Researcher: The target is the hydrogenase maturation protease from Nitriliruptor sp., possibly just one domain of it: MTTLVLGVGHPDRGDDAAGAMVARALEDTEGVVVRIVSGDPSSILTDPLWDSAERVVLIDTVHTGRRPGTVHRWSGQRLLEHLPATGGGTHDLGVATTLHLAAALDRLPDDLTIIGIEGVCFEVGHPPCRPVRHAAAMVAAALAREIGDPEPDDVLQVAIRIVDLEVGVDSEERGDVRLGES

The starting nanobody, numbered sequentially along its chain, is: EVQLVESGGGLVQPGGSLRLSCAASGFTVSYYGMAWFRQAPGKEREGVSGINTQFGAAYYADSVKGRFTISSDNAKNTVYLQMNSLRPEDTAVYYCARSDVWFGDWDDPDNIDYWGKGTLVTVSS

Structure prediction before any mutation:
Amino acid sequence: MTTLVLGVGHPDRGDDAAGAMVARALEDTEGVVVRIVSGDPSSILTDPLWDSAERVVLIDTVHTGRRPGTVHRWSGQRLLEHLPATGGGTHDLGVATTLHLAAALDRLPDDLTIIGIEGVCFEVGHPPCRPVRHAAAMVAAALAREIGDPEPDDVLQVAIRIVDLEVGVDSEERGDVRLGES
Amino acid sequence: EVQLVESGGGLVQPGGSLRLSCAASGFTVSYYGMAWFRQAPGKEREGVSGINTQFGAAYYADSVKGRFTISSDNAKNTVYLQMNSLRPEDTAVYYCARSDVWFGDWDDPDNIDYWGKGTLVTVSS
């Protein structure tokens, strides 16, 4: 079973890096193929795995008016029902237009999950803010468990990698996240 | 069709215990934020407890912390609220709630996209 994980956003632009962070954390997961999409979102439709992967998970930064680090989860069909194709500039899911196009072309994957992480800071050269880093770690750990059914320690290591790479030094800022206890 | 079915409410004496259940169907509980809210007569609906069932991360209102425990059985697609050391001020209709927020703010009713019918808890002598 092949799972295509698409991290959408520019790795060097603050909270816009959240999708890429999650995707990179999963690149060593068995059965996962990772793609980082930092340019034109429609480039997703040119990847052969878009049409052939058994599962597609897309992670993007969103602006829907909720607190930074809030995480939404939508099925592909559910998202299309609730987020219109952009042209009017409503809520900002960066790939919404591309997903509506895929659906119109009958190329929407049957098993498509969209993860939207609320962001606040997008300045070049800035790391993601702490709520976004924390959210990315939780999403990565949750997806690792969902995709592979890994050992609990492996799920924790995925989350720790995200925190360590972005924070660097201050472990106090990891918060009270409890991972992998179920 | 999304359904949330609460059970386990009833009449109990102060200091007693109850366990509420919320059986979910039409969706997988681990893909959503799940919460319990309550509404006492004449009061606004307030958050009681929330859970991310993927990790078992649990959140509580200050008024119930240490007395109530939220949990899940993902194989049964069910969320529970164990209520211990009950007080008369815990008397309310308790609602199971689903949020389209998977991780994040658990106690904002504006984030709730589906409510159960509620189950009455009465704490009285």

Modeller: Every structure and every conclusion about binding here is a computational prediction, not a measurement.

Researcher: Round 1 is W102D, in CDR3. W102 lies against the target's V71, R73, I115 and A142, and its backbone hydrogen-bonds to that of V71. What happens?

Modeller: Predicted binding is reduced, and no reliable pose emerges. A small, charged aspartate probably cannot replace a broad ring on this largely nonpolar patch. The starting design remains the reference, the best so far.

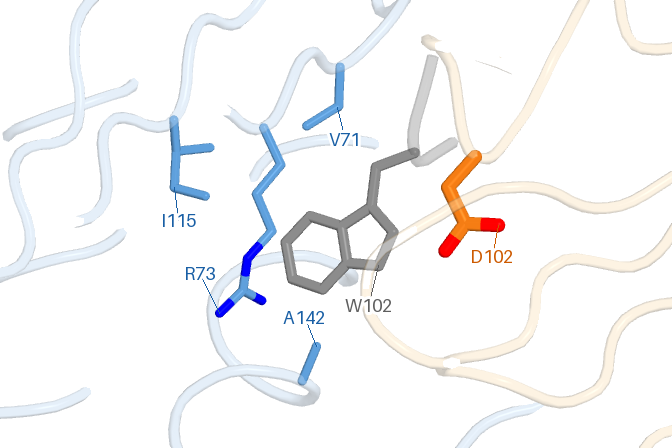
W102D overlaid on the earlier pose beside target V71, R73, I115 and A142, with the old side chain gray, the new one orange and target residues blue. Here and below, any dashes link polar atoms that lie close in one sampled model; the text follows the consensus of the predictions, so the two can differ.

Researcher: Round 2 is Q54E+S99N+D100R+N111Y. On the target, Q54 touches A142, D100 grazes V71 through R73, and N111 hydrogen-bonds to R66. S99 has no stable contact.

Modeller: Predicted binding is essentially unchanged, so the reference stays. E54 forms a salt bridge with the target's R145, R100 hydrogen-bonds to its H72 and R73 backbone, and Y111 rests on its R66 and H72. Gains and costs may cancel.

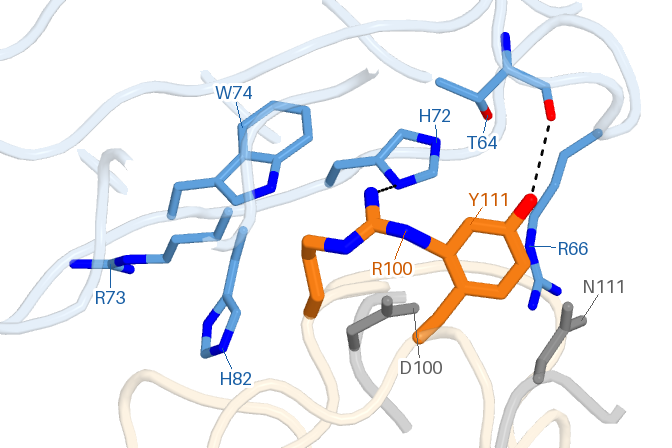
D100R and N111Y with target R66, H72, R73 and W74.

Researcher: Round 3 is N111D alone, changing the CDR3 asparagine that hydrogen-bonds to the target's R66.

Modeller: It is predicted to bind far better and becomes the reference. D111 forms a salt bridge with R66, and the binder's D100 gains one with the target's R78. The side chain keeps nearly the same shape, so negative charge facing an arginine-rich surface is the likely cause.

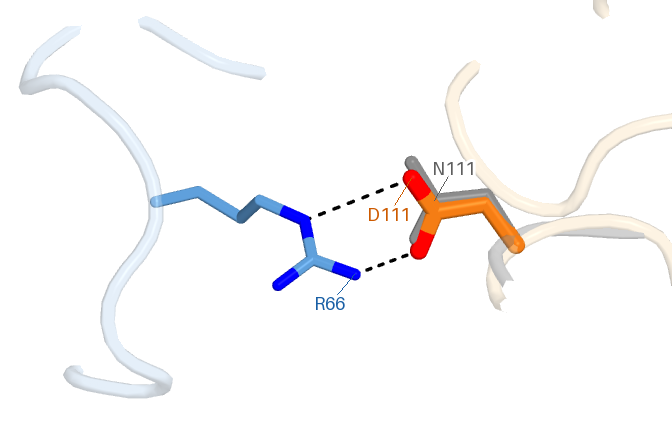
N111D beside target R66.

Researcher: Round 4 is Y31E+Y32Q+D100W+V101S. In CDR1, Y31 contacts the target's R73 and E146, while Y32 brushes R73. D100 meets target R73, W74 and R78, and V101 sits on target T70.

Modeller: This ranks far worse, with no dependable pose. Losing nonpolar surface, removing an acid near R78 or placing one near E146 could each contribute.

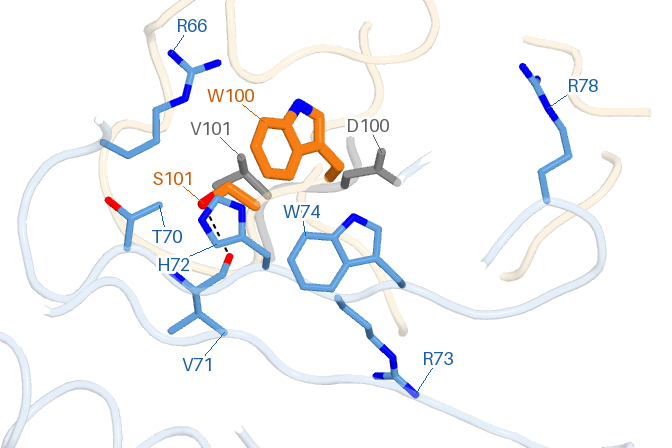
D100W and V101S with target T70, R73, W74 and R78.

Researcher: What about round 5, A57K? This CDR2 alanine has no lasting contact with the target.

Modeller: The change is expected to hurt. The lysine makes no stable contact either, so the contacts offer no explanation, and the reference stands.

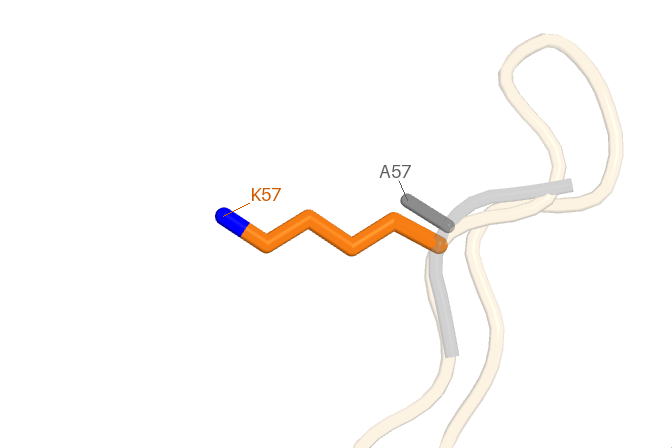
A57K, with no target residue close enough to be drawn.

Researcher: Round 6 is D100E+D111Y. These aspartates pair with the target's R78 and R66, respectively.

Modeller: Predicted binding is sharply reduced. E100 hydrogen-bonds to the target's W74 but loses R78, as does the binder's D113. Y111 lies on target R66 and H72 without a charge to offer. The lost salt bridges are a plausible cause.

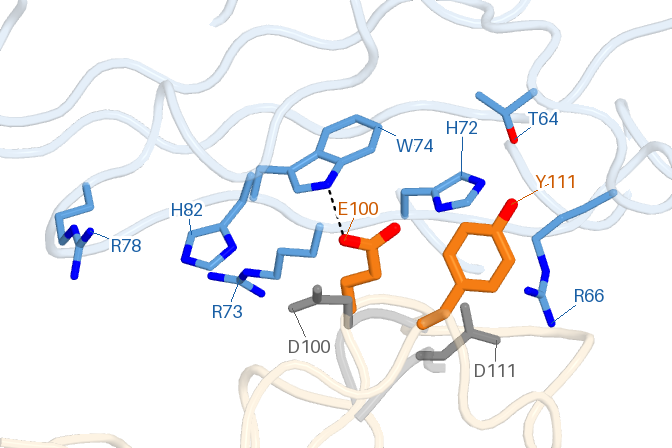
D100E and D111Y with target R66, H72, W74 and R78.

Researcher: Round 7 is G33A+Q54G+G56D+D111N. Neither glycine has a steady contact. Q54 hydrogen-bonds to the target's A142 and R145, and D111 pairs with its R66.

Modeller: It ranks about the same and is not kept. G54 retains the backbone bond to R145, D56 grazes target L179, and N111 only hydrogen-bonds to R66. Since round 3 favors D111, the other changes may compensate for its loss.

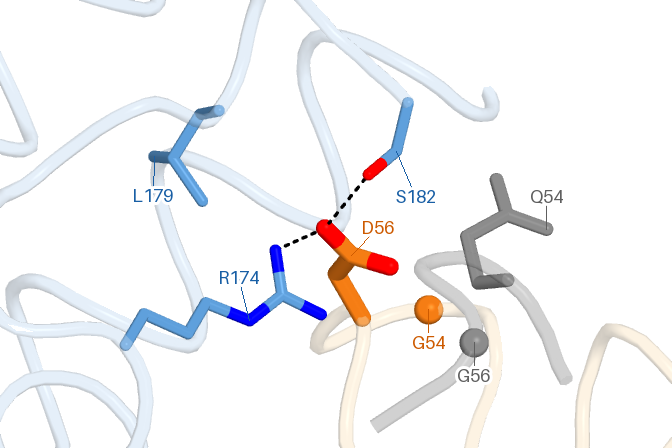
Q54G and G56D with target R174, L179 and S182.

Researcher: Round 8 is Y31Q+D100F+D108Y+D111W. On the target, Y31 touches R73 and E146, D100 pairs with R78, and D108 and D111 pair with R66.

Modeller: The set is predicted to be harmful. Q31 hydrogen-bonds to E146, F100 rests on target W74 and H82, and Y108 and W111 lie against R66. Aromatic packing seems a poor substitute for these charge pairs.

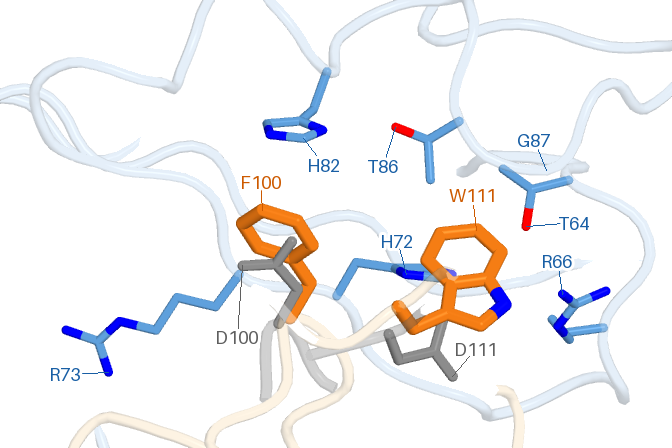
D100F and D111W with target T64, R66, H72, R73 and H82.

Researcher: Round 9 is Y32D+D105Y. Y32 just reaches the target's R73, and D105 forms a salt bridge with its R67.

Modeller: That is predicted to bind worse. D32 finds no partner, while Y105 lies on target R67 and P68. The binder shifts, and its Y31 loses contact with R73 and E146. That rearrangement may be the cost, but either change could drive it.

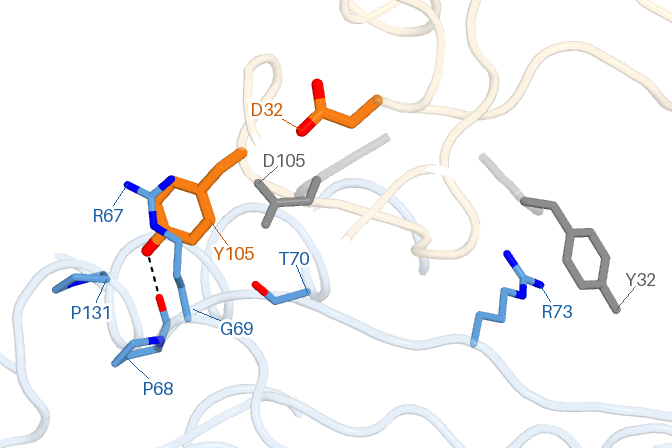
D105Y and Y32D with target R67, P68 and R73.

Researcher: Round 10 is F103M+D111E. F103 bonds backbone to backbone with the target's V71 and sits against its V71, M138 and V139. D111 pairs with target R66.

Modeller: The pair is predicted to be harmless, with no gain to displace the reference. M103 reproduces the phenylalanine's contacts, and E111 keeps the salt bridge. Hydrophobic bulk at 103 and negative charge at 111 seem to matter more than exact shape.

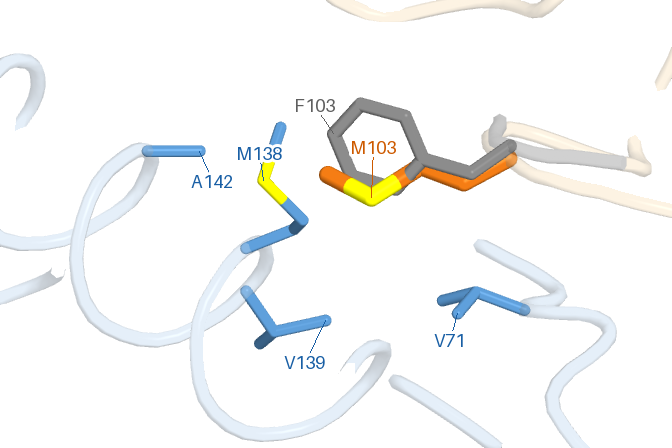
F103M with target V71, M138, V139 and A142.

Researcher: Round 11 is Y31D+Q54V+D105Y+D113E. On the target, Y31 meets R73 and E146, Q54 meets A142 and R145, D105 pairs with R67, and D113 with R78.

Modeller: Predicted binding is about unchanged, and the reference holds. The pose moves, leaving D31 and E113 without partners. V54 keeps the backbone bond to R145, and Y105 reaches target R67, P68, D176 and V177. New packing may offset the losses.

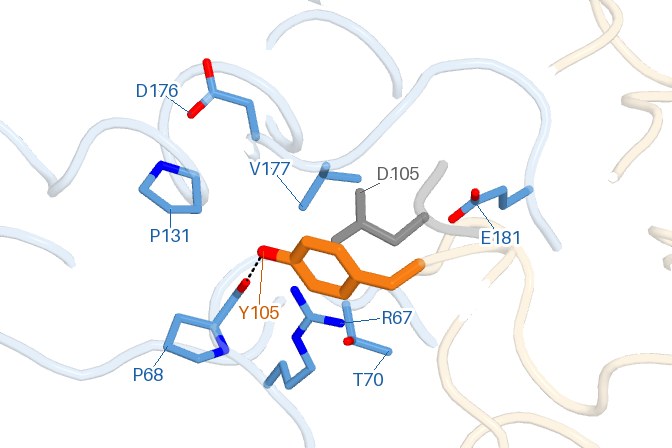
D105Y with target R67, P68, D176 and V177.

Researcher: Round 12 is Y31T+Q54G+A57K+D100N. Y31 and Q54 have those same contacts, A57 has none, and D100 meets the target's R73, W74 and R78.

Modeller: Predicted binding is improved, making this the reference. In a shifted pose, T31 and N100 keep backbone bonds to R73, G54 keeps its bond to R145, and K57 grazes target V177 and L179. The binder's Y32 gains a hydrogen bond to target S75. Shorter side chains at 31 and 54 may let the loops settle differently, but no single change can be credited. The gain comes despite losing the salt bridge at 100, and despite A57K ranking worse alone.

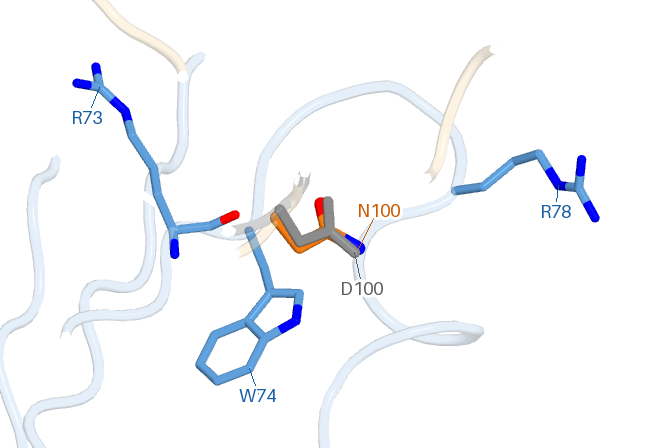
D100N with target R73, W74 and R78.

Researcher: Round 13 is T31Y+D111N. T31 has a backbone bond to the target's R73 and touches its E146, while D111 pairs with its R66.

Modeller: This is expected to hurt badly. The pose shifts, Y31 touches R73 and E146 without the backbone bond, and N111 only hydrogen-bonds to R66. Given round 3, I suspect the missing charge, though the changes are not separated here.

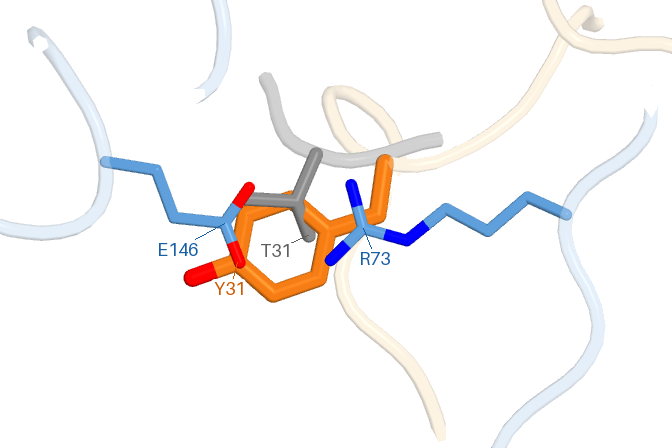
T31Y with target R73 and E146.

Researcher: Round 14 is T31M+V101T. T31 again starts from the target's R73 and E146, and V101 only skims its T70, V71 and H72.

Modeller: It is predicted to bind far worse. The pose moves, yet M31 and T101 keep the same contacts, which leaves the drop unexplained.

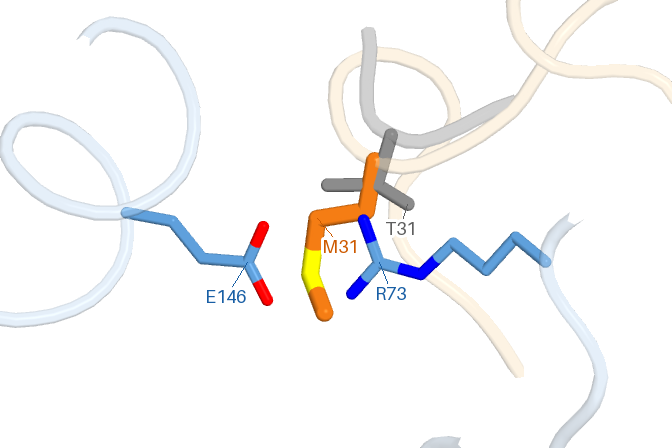
T31M with target R73 and E146.

Researcher: Round 15 is F55R+Y59D+V101L+F103G. On the target, F55 covers M138 and A142, F103 covers V71 and M138, and V101 skims T70 through H72. Y59 has no steady contact.

Modeller: Predicted binding is greatly reduced, and no credible pose forms. Replacing the phenylalanines with a charged residue and a glycine probably strips the hydrophobic cover from M138, although the other changes may contribute.

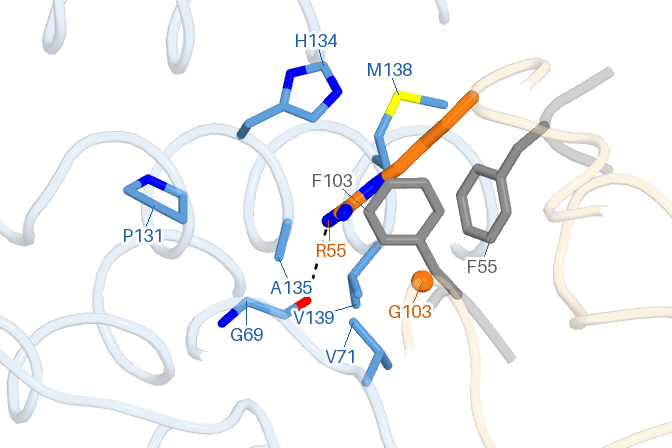
F103G and F55R with target V71, M138 and V139.

Researcher: Round 16 is T31Y+G56D+K57A+D111N. T31 contacts the target's R73 and E146, G56 nothing steadily, K57 faintly its V177 and L179, and D111 its R66.

Modeller: It ranks worse. In a shifted pose, D56 gains a salt bridge with target R145 and A57 makes no contact. Y31 lacks the backbone bond to R73, and N111 gives up the charge pair with R66. The drop is milder than in round 13, so the CDR2 changes may repay part of the cost.

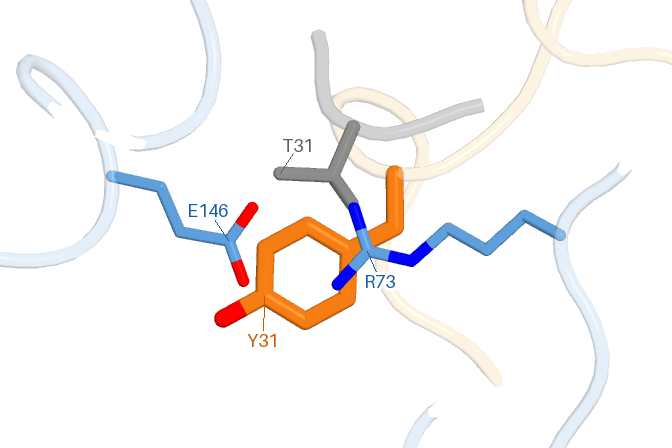
T31Y with target R73 and E146.

Researcher: Round 17 is T31Y+G54Q+A58T+D111Y. T31 and D111 start as before, G54 has its backbone bond to the target's R145, and A58 has no stable contact.

Modeller: The combination is predicted to be very harmful. Y31 loses the backbone bond to R73, Q54 merely brushes target A142 and R145, and T58 finds no partner. Y111 only leans on R66. Trading hydrogen bonds and a salt bridge for packing is the likely problem.

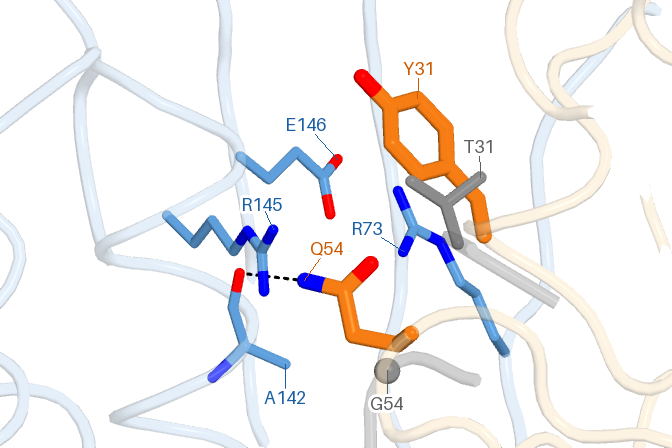
T31Y and G54Q with target R73, A142, R145 and E146.

Researcher: Round 18 is T31Y+S99T. T31 meets the target's R73 and E146, and S99, in CDR3, has no steady contact.

Modeller: This is expected to help, and it becomes the reference. Y31 keeps the backbone bond to R73, while T99 makes no steady contact. As the pose shifts, the binder's Y32 settles on target R73, and its R98 and Y114 hydrogen-bond to the backbone of target S75 and Q77, respectively. Branched threonine might reshape CDR3, but its effect is not isolated. The earlier T31Y variants all lack D111, so tyrosine itself need not explain their losses.

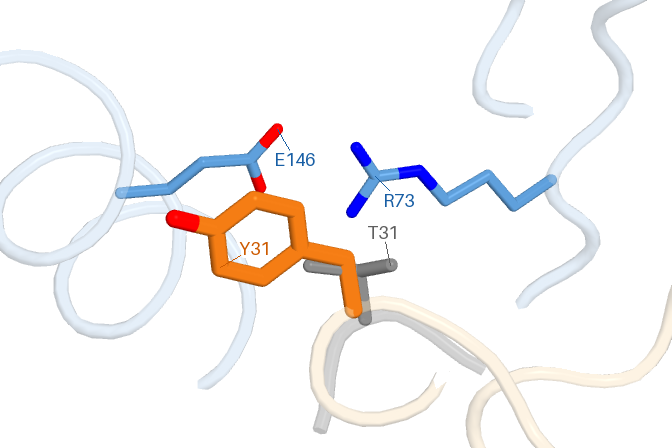
T31Y with target R73 and E146.

Researcher: Which design is best overall?

Modeller: The round 18 design, which is the start plus Q54G+A57K+S99T+D100N+N111D. It is predicted to bind far better than the start, with moderate confidence in the interface. Its sequence is: EVQLVESGGGLVQPGGSLRLSCAASGFTVSYYGMAWFRQAPGKEREGVSGINTGFGKAYYADSVKGRFTISSDNAKNTVYLQMNSLRPEDTAVYYCARTNVWFGDWDDPDDIDYWGKGTLVTVSS

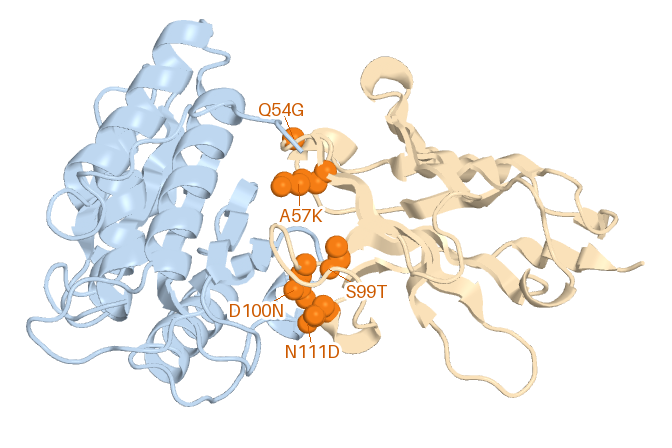
The whole final complex, with the target pale blue, the binder pale orange and side chains that differ from the start as orange spheres.

Researcher: What does this target want from a binder?

Modeller: The predictions favor a CDR3 that pairs its backbone with the target's V71 to R73 strand, through binder positions 100, 102 and 103. They favor large hydrophobic side chains between that strand and the target helix bearing M138 and A142: tryptophan at 102, phenylalanine or methionine at 103, and phenylalanine at 55.

They also favor acids facing the target's arginines. The clearest case is binder position 111 opposite R66, where glutamate also appears tolerated. The binder's D108 and D105 pair with R66 and R67, though neither is tested alone. Position 100 can be a neutral asparagine, 31 can be tyrosine or threonine, and 54 can be glycine, all bonding through their backbones.

The predictions argue against putting charge or glycine in the hydrophobic cluster, and against swapping the acid at 111 for an amide or an aromatic ring.